Client: The target is a tetratricopeptide repeat protein from Adineta, possibly just one domain of it: MGNYPKALSSHEKALEIRQQSLPPNHPNLAMSYNNIGLVYENMGNYSKARTFYEYAIQIGEQSLASNHPNLQNYRNNLEDVKNK

The starting design is a 65-residue minibinder: MPTKEEYKDVINENIEVYRALKEELGLPVDPSDFAELEELKPEEPLESPDQRMTVLLQRLKRANQ

This is the structural model for those sequences.
Amino acid sequence: MGNYPKALSSHEKALEIRQQSLPPNHPNLAMSYNNIGLVYENMGNYSKARTFYEYAIQIGEQSLASNHPNLQNYRNNLEDVKNK
Amino acid sequence: MPTKEEYKDVINENIEVYRALKEELGLPVDPSDFAELEELKPEEPLESPDQRMTVLLQRLKRANQ
Repeated sequence: MGNYPKALSSHEKALEIRQQSLPPNHPNLAMSYNNIGLVYENMGNYSKARTFYEYAIQIGEQSLASNHPNLQNYRNNLEDVKNK
Repeated sequence: MPTKEEYKDVINENIEVYRALKEELGLPVDPSDFAELEELKPEEPLESPDQRMTVLLQRLKRANQ
């Protein structure tokens, strides 16, 4: 068994539910990606954390005002992991 | 827009994710964390259950710094 803990399997299931319920650029989908990034960051997987923060930012830039606090949160999270 | 059932499913999945993360890190689970994840505030604008999850995950990140 690799480093694929139960938390990540549950997160993939939750993401699947949101994708079935939301359009692909919905701001709540960006929030889901950011949370996946935070799970990876808390586990020390900074490479994957970066990937999911970038997804959150891409969606947030298309669906949120440029100064929206959630979008700034996603950008701050990306910065926190870029140097790791 | 998520249905009430989808809303509850998201909450339940976030609880399971948070519990599993704490277990992986060897940390105790505080019952107050579940109360925050389970909280619905019908008098507020529709807040995604994921917002509560973000708060808890950010708090955990800061505690580990």

How does it sit?

Consultant: The structures and binding effects here, however plausible, are all computed rather than measured. Two binder helices meet the target. On helix 1, Val10, Glu13, Val17, Ala20 and Leu21 lie against its surface. On helix 3, Asp50 forms a salt bridge with target Arg18, Thr54 hydrogen-bonds to target Asn35, Leu57 rests on target Leu38 and Val39, and Lys61 pairs with target Glu41 and Asp80.

Client: Binder Glu6 hydrogen-bonds to target Ser21, and binder Glu24 grazes target Pro5. Is binding worse or better with E6D+E24A?

Consultant: Neither; predicted binding is about the same, so the starting design remains the baseline. The shorter Asp6 only brushes target Ser21, and Ala24 makes no lasting contact. That hydrogen bond seems dispensable.

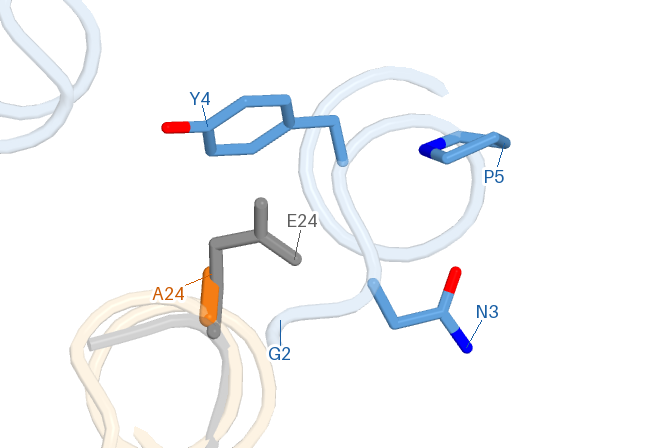
E24A is shown with the old side chain in gray, the new one in orange, and target Gly2, Asn3, Tyr4 and Pro5 in blue. In every panel, a dashed line is a polar contact in that particular model; the text goes by what most predictions agree on, which may be fewer bonds.

Client: Binder Leu60 rests on target Asn42, while binder Lys61 has its salt bridges and a hydrogen bond to target Asn77. Might L60K+K61L bind more poorly?

Consultant: Yes, far poorer binding is expected, and the candidate cannot be placed reliably. Leucine cannot pair with the target's acidic side chains, and a lysine one position earlier probably points the wrong way to substitute.

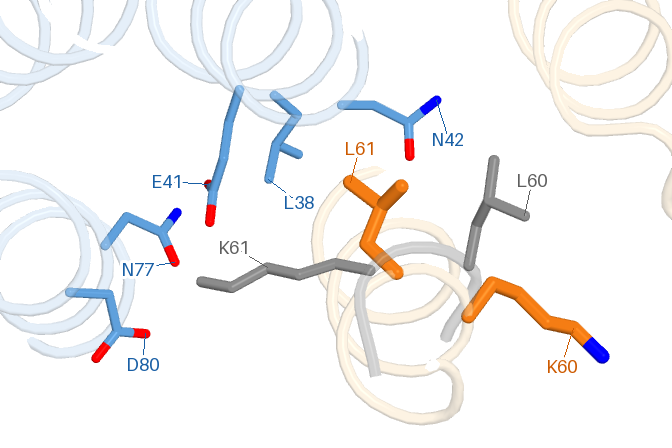
L60K+K61L is shown with target Leu38, Glu41, Asn42, Asn77 and Asp80.

Client: Binder Glu5 and Tyr7, in helix 1, have no lasting target contact. What happens to binding with E5Q+Y7F?

Consultant: It likely stays put, and the baseline stands. Neither replacement engages the target, so the lost charge and hydroxyl appear to matter little here.

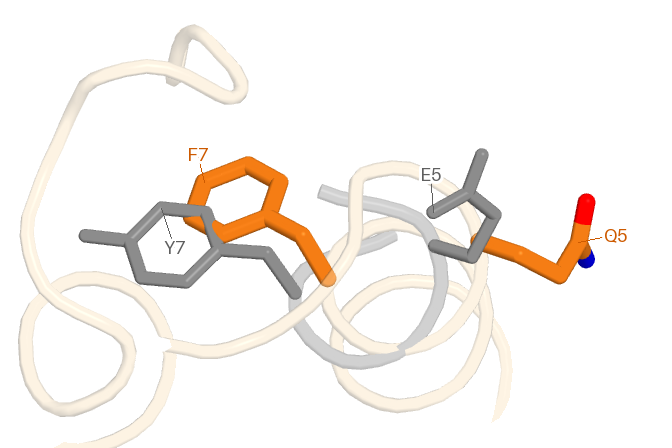
E5Q+Y7F is shown, with no target residue near enough to draw.

Client: Binder Val10, Glu13 and Leu60 touch target Arg18, Ala14 and Asn42 respectively, while binder Ser48 has no steady partner. Does V10Y+E13D+S48Y+L60Y leave binding intact?

Consultant: No, it is predicted to impair binding severely. No dependable arrangement emerges. Bulky tyrosines may crowd the interface, but no single mutation can be blamed.

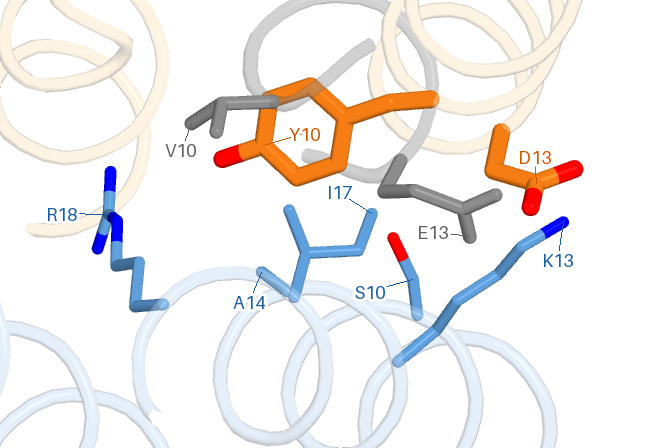
V10Y+E13D is shown with target Ser10, Lys13, Ala14, Ile17 and Arg18.

Client: Binder Met53 and Leu57 both lie against target Asn35. Binder Glu13 touches target Ala14, and binder Leu25 skims target Asn42. Is binding worse or better with E13M+L25M+M53F+L57H?

Consultant: Much worse, by prediction, with no trustworthy placement. A polar histidine may suit target Leu38 and Val39 poorly, though the other mutations could contribute.

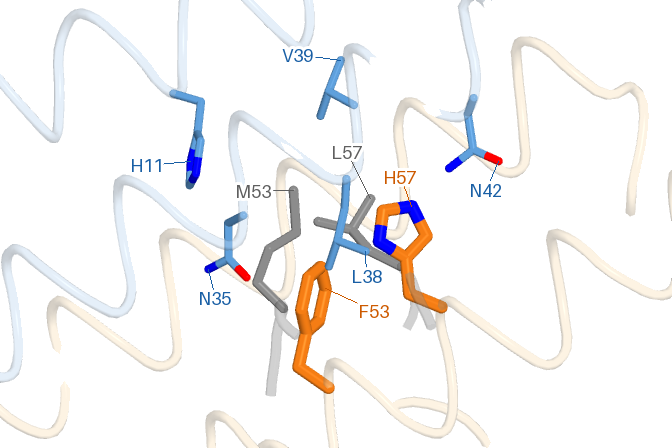
M53F+L57H is shown with target His11, Asn35, Leu38, Val39 and Asn42.

Client: L21K+L25F+L60K+K61Q changes binder residues gathered around target Asn42, with Leu21 also touching target Met43. Might it bind more poorly?

Consultant: Yes, far poorer binding is expected, and its position is uncertain. Glutamine cannot keep the salt bridges of binder Lys61, and Lys21 puts charge into a greasy contact; either could be costly.

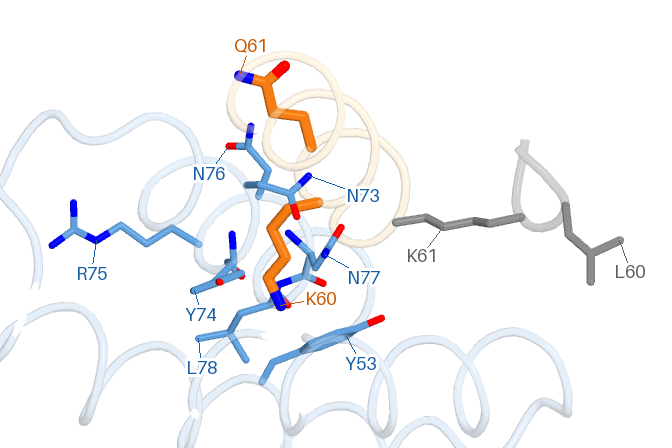
L60K+K61Q is laid onto the earlier design's pose, with target Tyr53 and Asn73 through Leu78.

Client: Binder Asp9 has no steady partner, and binder Glu24 just reaches target Pro5. What happens with D9Y+E24W?

Consultant: Binding likely stays put, so neither mutation is kept. Tyr9 remains unengaged, while binder Trp24 and Gln51 settle against target Met43 and Met31 respectively. Extra contact does not necessarily improve a design.

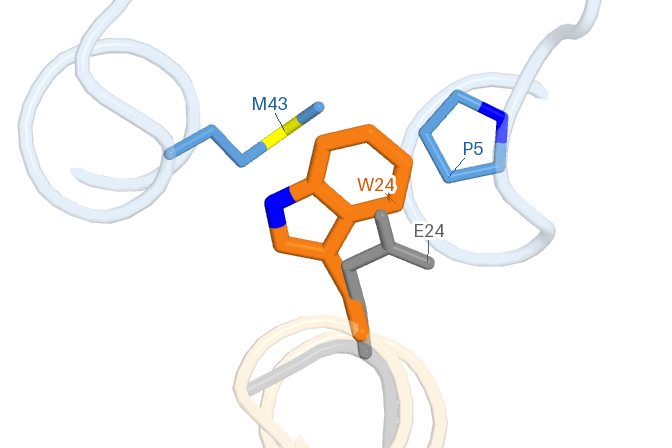
E24W is shown with target Pro5 and Met43.

Client: Binder Met1 and Glu44 sit in loops, without lasting target contact. Does M1S+E44N leave binding intact?

Consultant: Yes, and it improves predicted binding, making this candidate the baseline. Neither new residue holds the target, and binder Glu6 loses its hydrogen bond to target Ser21. The contacts do not explain the gain.

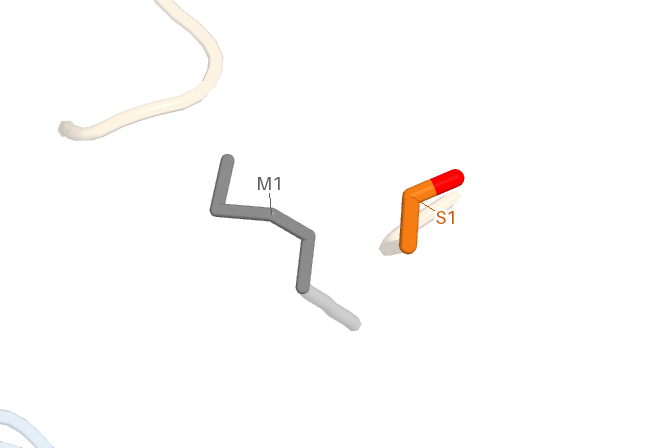
M1S is shown, with no target residue near enough to draw.

Client: Binder Asn14 grazes target His11, and binder Gln51 grazes target Met31 and Asn70. Is binding worse or better with N14M+Q51E?

Consultant: Worse, as modelled. Met14 finds no steady partner, Glu51 rests on target Met31, and binder Val10 picks up target Ile17. A charge against nonpolar methionine may be unfavorable, but that mutation is not isolated.

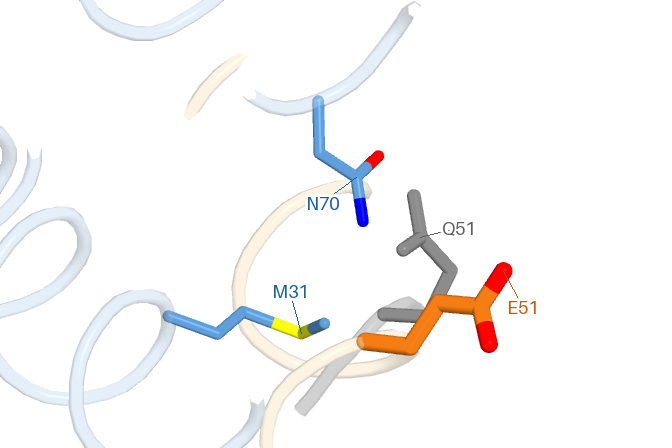
Q51E is shown with target Met31 and Asn70.

Client: Binder Asp50 now touches target Met31 and hydrogen-bonds to target Ser32 and Asn35, the latter also meeting binder Met53. Binder Glu24 skims target Met43, and binder Ser48 skims target Asn28 and Met31. Might E24I+S48I+D50T+M53H bind more poorly?

Consultant: Yes, much poorer binding is expected, with no reliable fit. Disturbing the polar network at the start of helix 3 is a plausible cause.

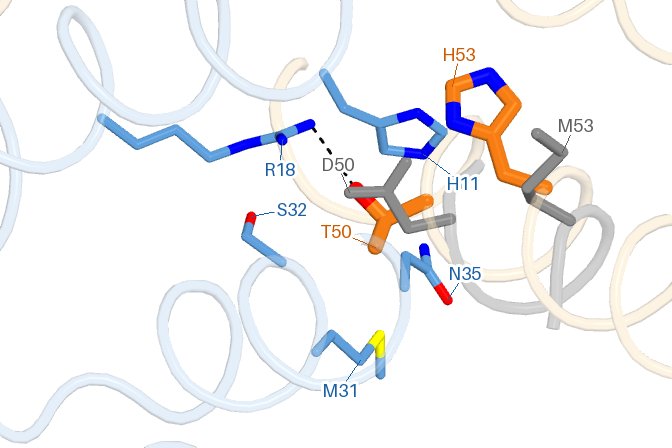
D50T+M53H is shown with target His11, Arg18, Met31, Ser32 and Asn35.

Client: What happens with V17A+L21M+D50N+L57V? Besides the central binder contacts Asp50 and Leu57, it replaces Val17, on target His11, and Leu21, on target Asn42 and Met43.

Consultant: Binding likely drops sharply, and no convincing complex forms. The mutations look conservative, but shortening nonpolar side chains while removing a charge may loosen both helices' hold at once.

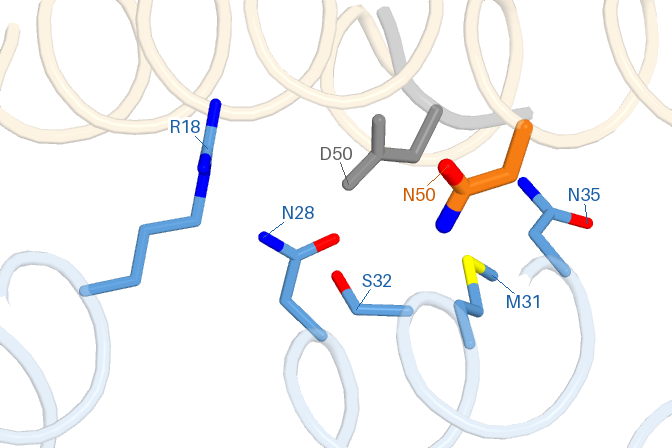
D50N is shown with target Arg18, Asn28, Met31, Ser32 and Asn35.

Client: Binder Glu13 touches target Ala14, and binder Asn14 brushes target His11. Does E13Q+N14S leave binding intact?

Consultant: No, it greatly impairs predicted binding. Gln13 still touches target Ala14, and Ser14 loses only a marginal contact, which hardly explains so large a fall. The lost negative charge near target Lys13 might matter.

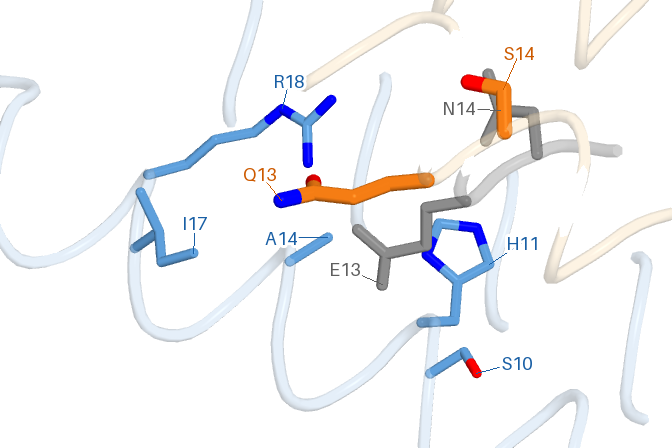
E13Q+N14S is shown with target Ser10, His11, Ala14, Ile17 and Arg18.

Client: Binder Glu23 has no steady partner, and binder Ser48 lightly meets target Asn28 and Met31. Is binding worse or better with E23K+S48V?

Consultant: Far worse, by prediction. Lys23 stays unengaged and Val48 leans on target Asn28, so the contacts offer little explanation. Serine often stabilizes the start of a helix, a job valine may do poorly here.

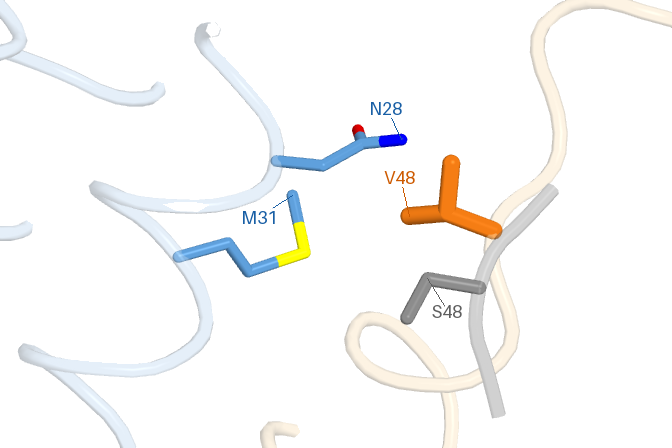
S48V is shown with target Asn28 and Met31.

Client: Binder Leu60 still rests on target Asn42, and binder Lys61 pairs with target Glu41 and Asp80. Might L60H+K61H bind more poorly?

Consultant: Yes, far poorer binding is expected, without a settled position. Histidine is shorter than lysine and mostly neutral, so, like leucine and glutamine, it probably cannot satisfy that acidic patch.

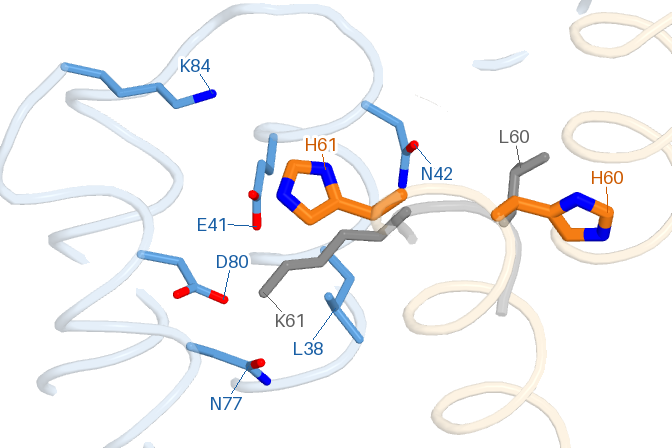
L60H+K61H is shown with target Leu38, Glu41, Asn42, Asn77, Asp80 and Lys84.

Client: Binder Asn14 grazes target His11. The binder's loop residue Leu27, Phe34 in helix 2 and Pro49 in helix 3 make no lasting target contact. What happens with N14M+L27E+F34Y+P49I?

Consultant: Binding likely goes up, and this becomes the baseline. Of the new residues, only Met14 engages, lying against target Ser10 and His11. The binder shifts: its Pro2 gains target Ile17 and Ser21, and its Tyr7 gains target Ile17, while its Val17 leaves target His11 and its Leu21 leaves target Asn42 and Met43. Since N14M also appears in a losing candidate, any benefit from it may depend on its companions and this shifted seating.

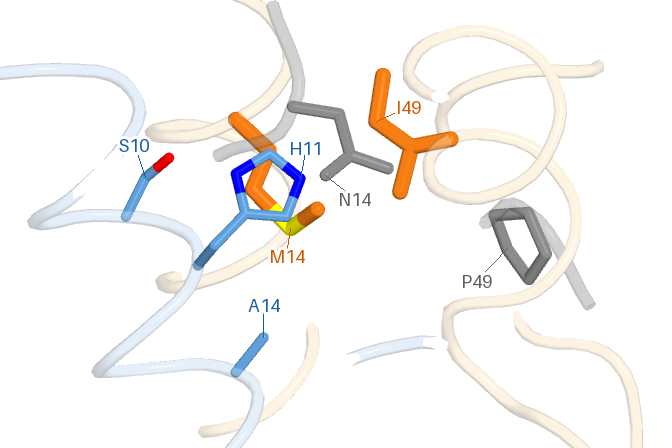
N14M+P49I is shown with target Ser10, His11 and Ala14.

Client: Binder Ala20 now skims target Asn3, and binder Leu57 rests on target Leu38 and Val39, with a backbone hydrogen bond to target Asn42. Does A20I+L57M leave binding intact?

Consultant: No, it is predicted to impair binding. Met57 keeps those contacts and adds target His11 and Asn35, Ile20 meets target Lys6, and binder Thr54 gains target Leu38, but binder Leu21 loses target Asn3. The replacements may touch more while fitting less well.

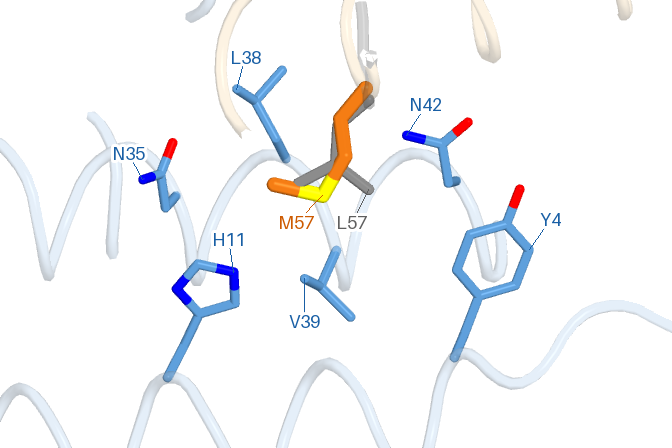
L57M is shown with target Tyr4, His11, Asn35, Leu38, Val39 and Asn42.

Client: In this baseline, binder Glu24 hydrogen-bonds to target Asn3, binder Asn44 to target Arg18 and Asn28, and binder Gln58 to target Asn77. Binder Leu60 brushes target Tyr4 and Asn42. Is binding worse or better with E24H+N44R+Q58W+L60H?

Consultant: Much worse, as computed, with no dependable placement. Those hydrogen bonds are all put at risk, and Arg44 may repel target Arg18.

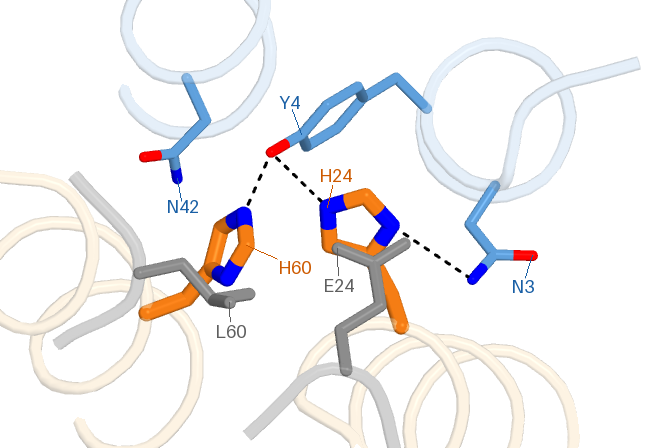
E24H+L60H is shown with target Asn3, Tyr4 and Asn42.

Client: Which design is best overall?

Consultant: The one carrying M1S+N14M+L27E+F34Y+E44N+P49I, predicted to bind far better than the start, with a confidently modelled interface: SPTKEEYKDVINEMIEVYRALKEELGEPVDPSDYAELEELKPENPLESIDQRMTVLLQRLKRANQ

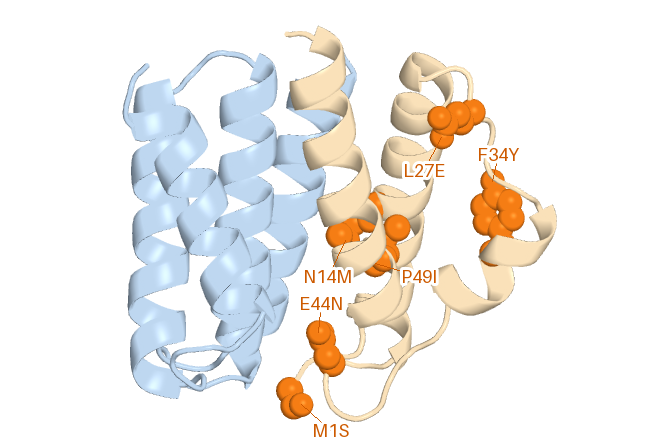
The whole final complex is shown with the target in pale blue, the binder in pale orange, and side chains that differ from the start as orange spheres.

Client: What does this target want from a binder?

Consultant: The predictions favor a helix 3 with a nonpolar center between charged anchors. Binder Leu57 fits target Leu38 and Val39, flanked by acidic Asp50 for target Arg18 and long, positive Lys61 for target Glu41 and Asp80. The binder's polar Thr54 and Gln58 hydrogen-bond to target Asn35 and Asn77.

Along helix 1, they favor binder Tyr7 and Val10 against target Ile17, nonpolar Met14, Val17 and Leu21 along the target's first helix, and acidic Glu13 pairing with target Lys13. In the loop, the binder's neutral, polar Asn44 suits target Arg18 and Asn28.

They disfavor candidates that remove the anchor charges or replace binder Glu13, Ser48, Leu57 or Leu60, and extra bulk or contact is no guarantee of improvement. Every candidate combines mutations, and binder Lys61 never changes without Leu60, so these preferences for individual positions remain inferences.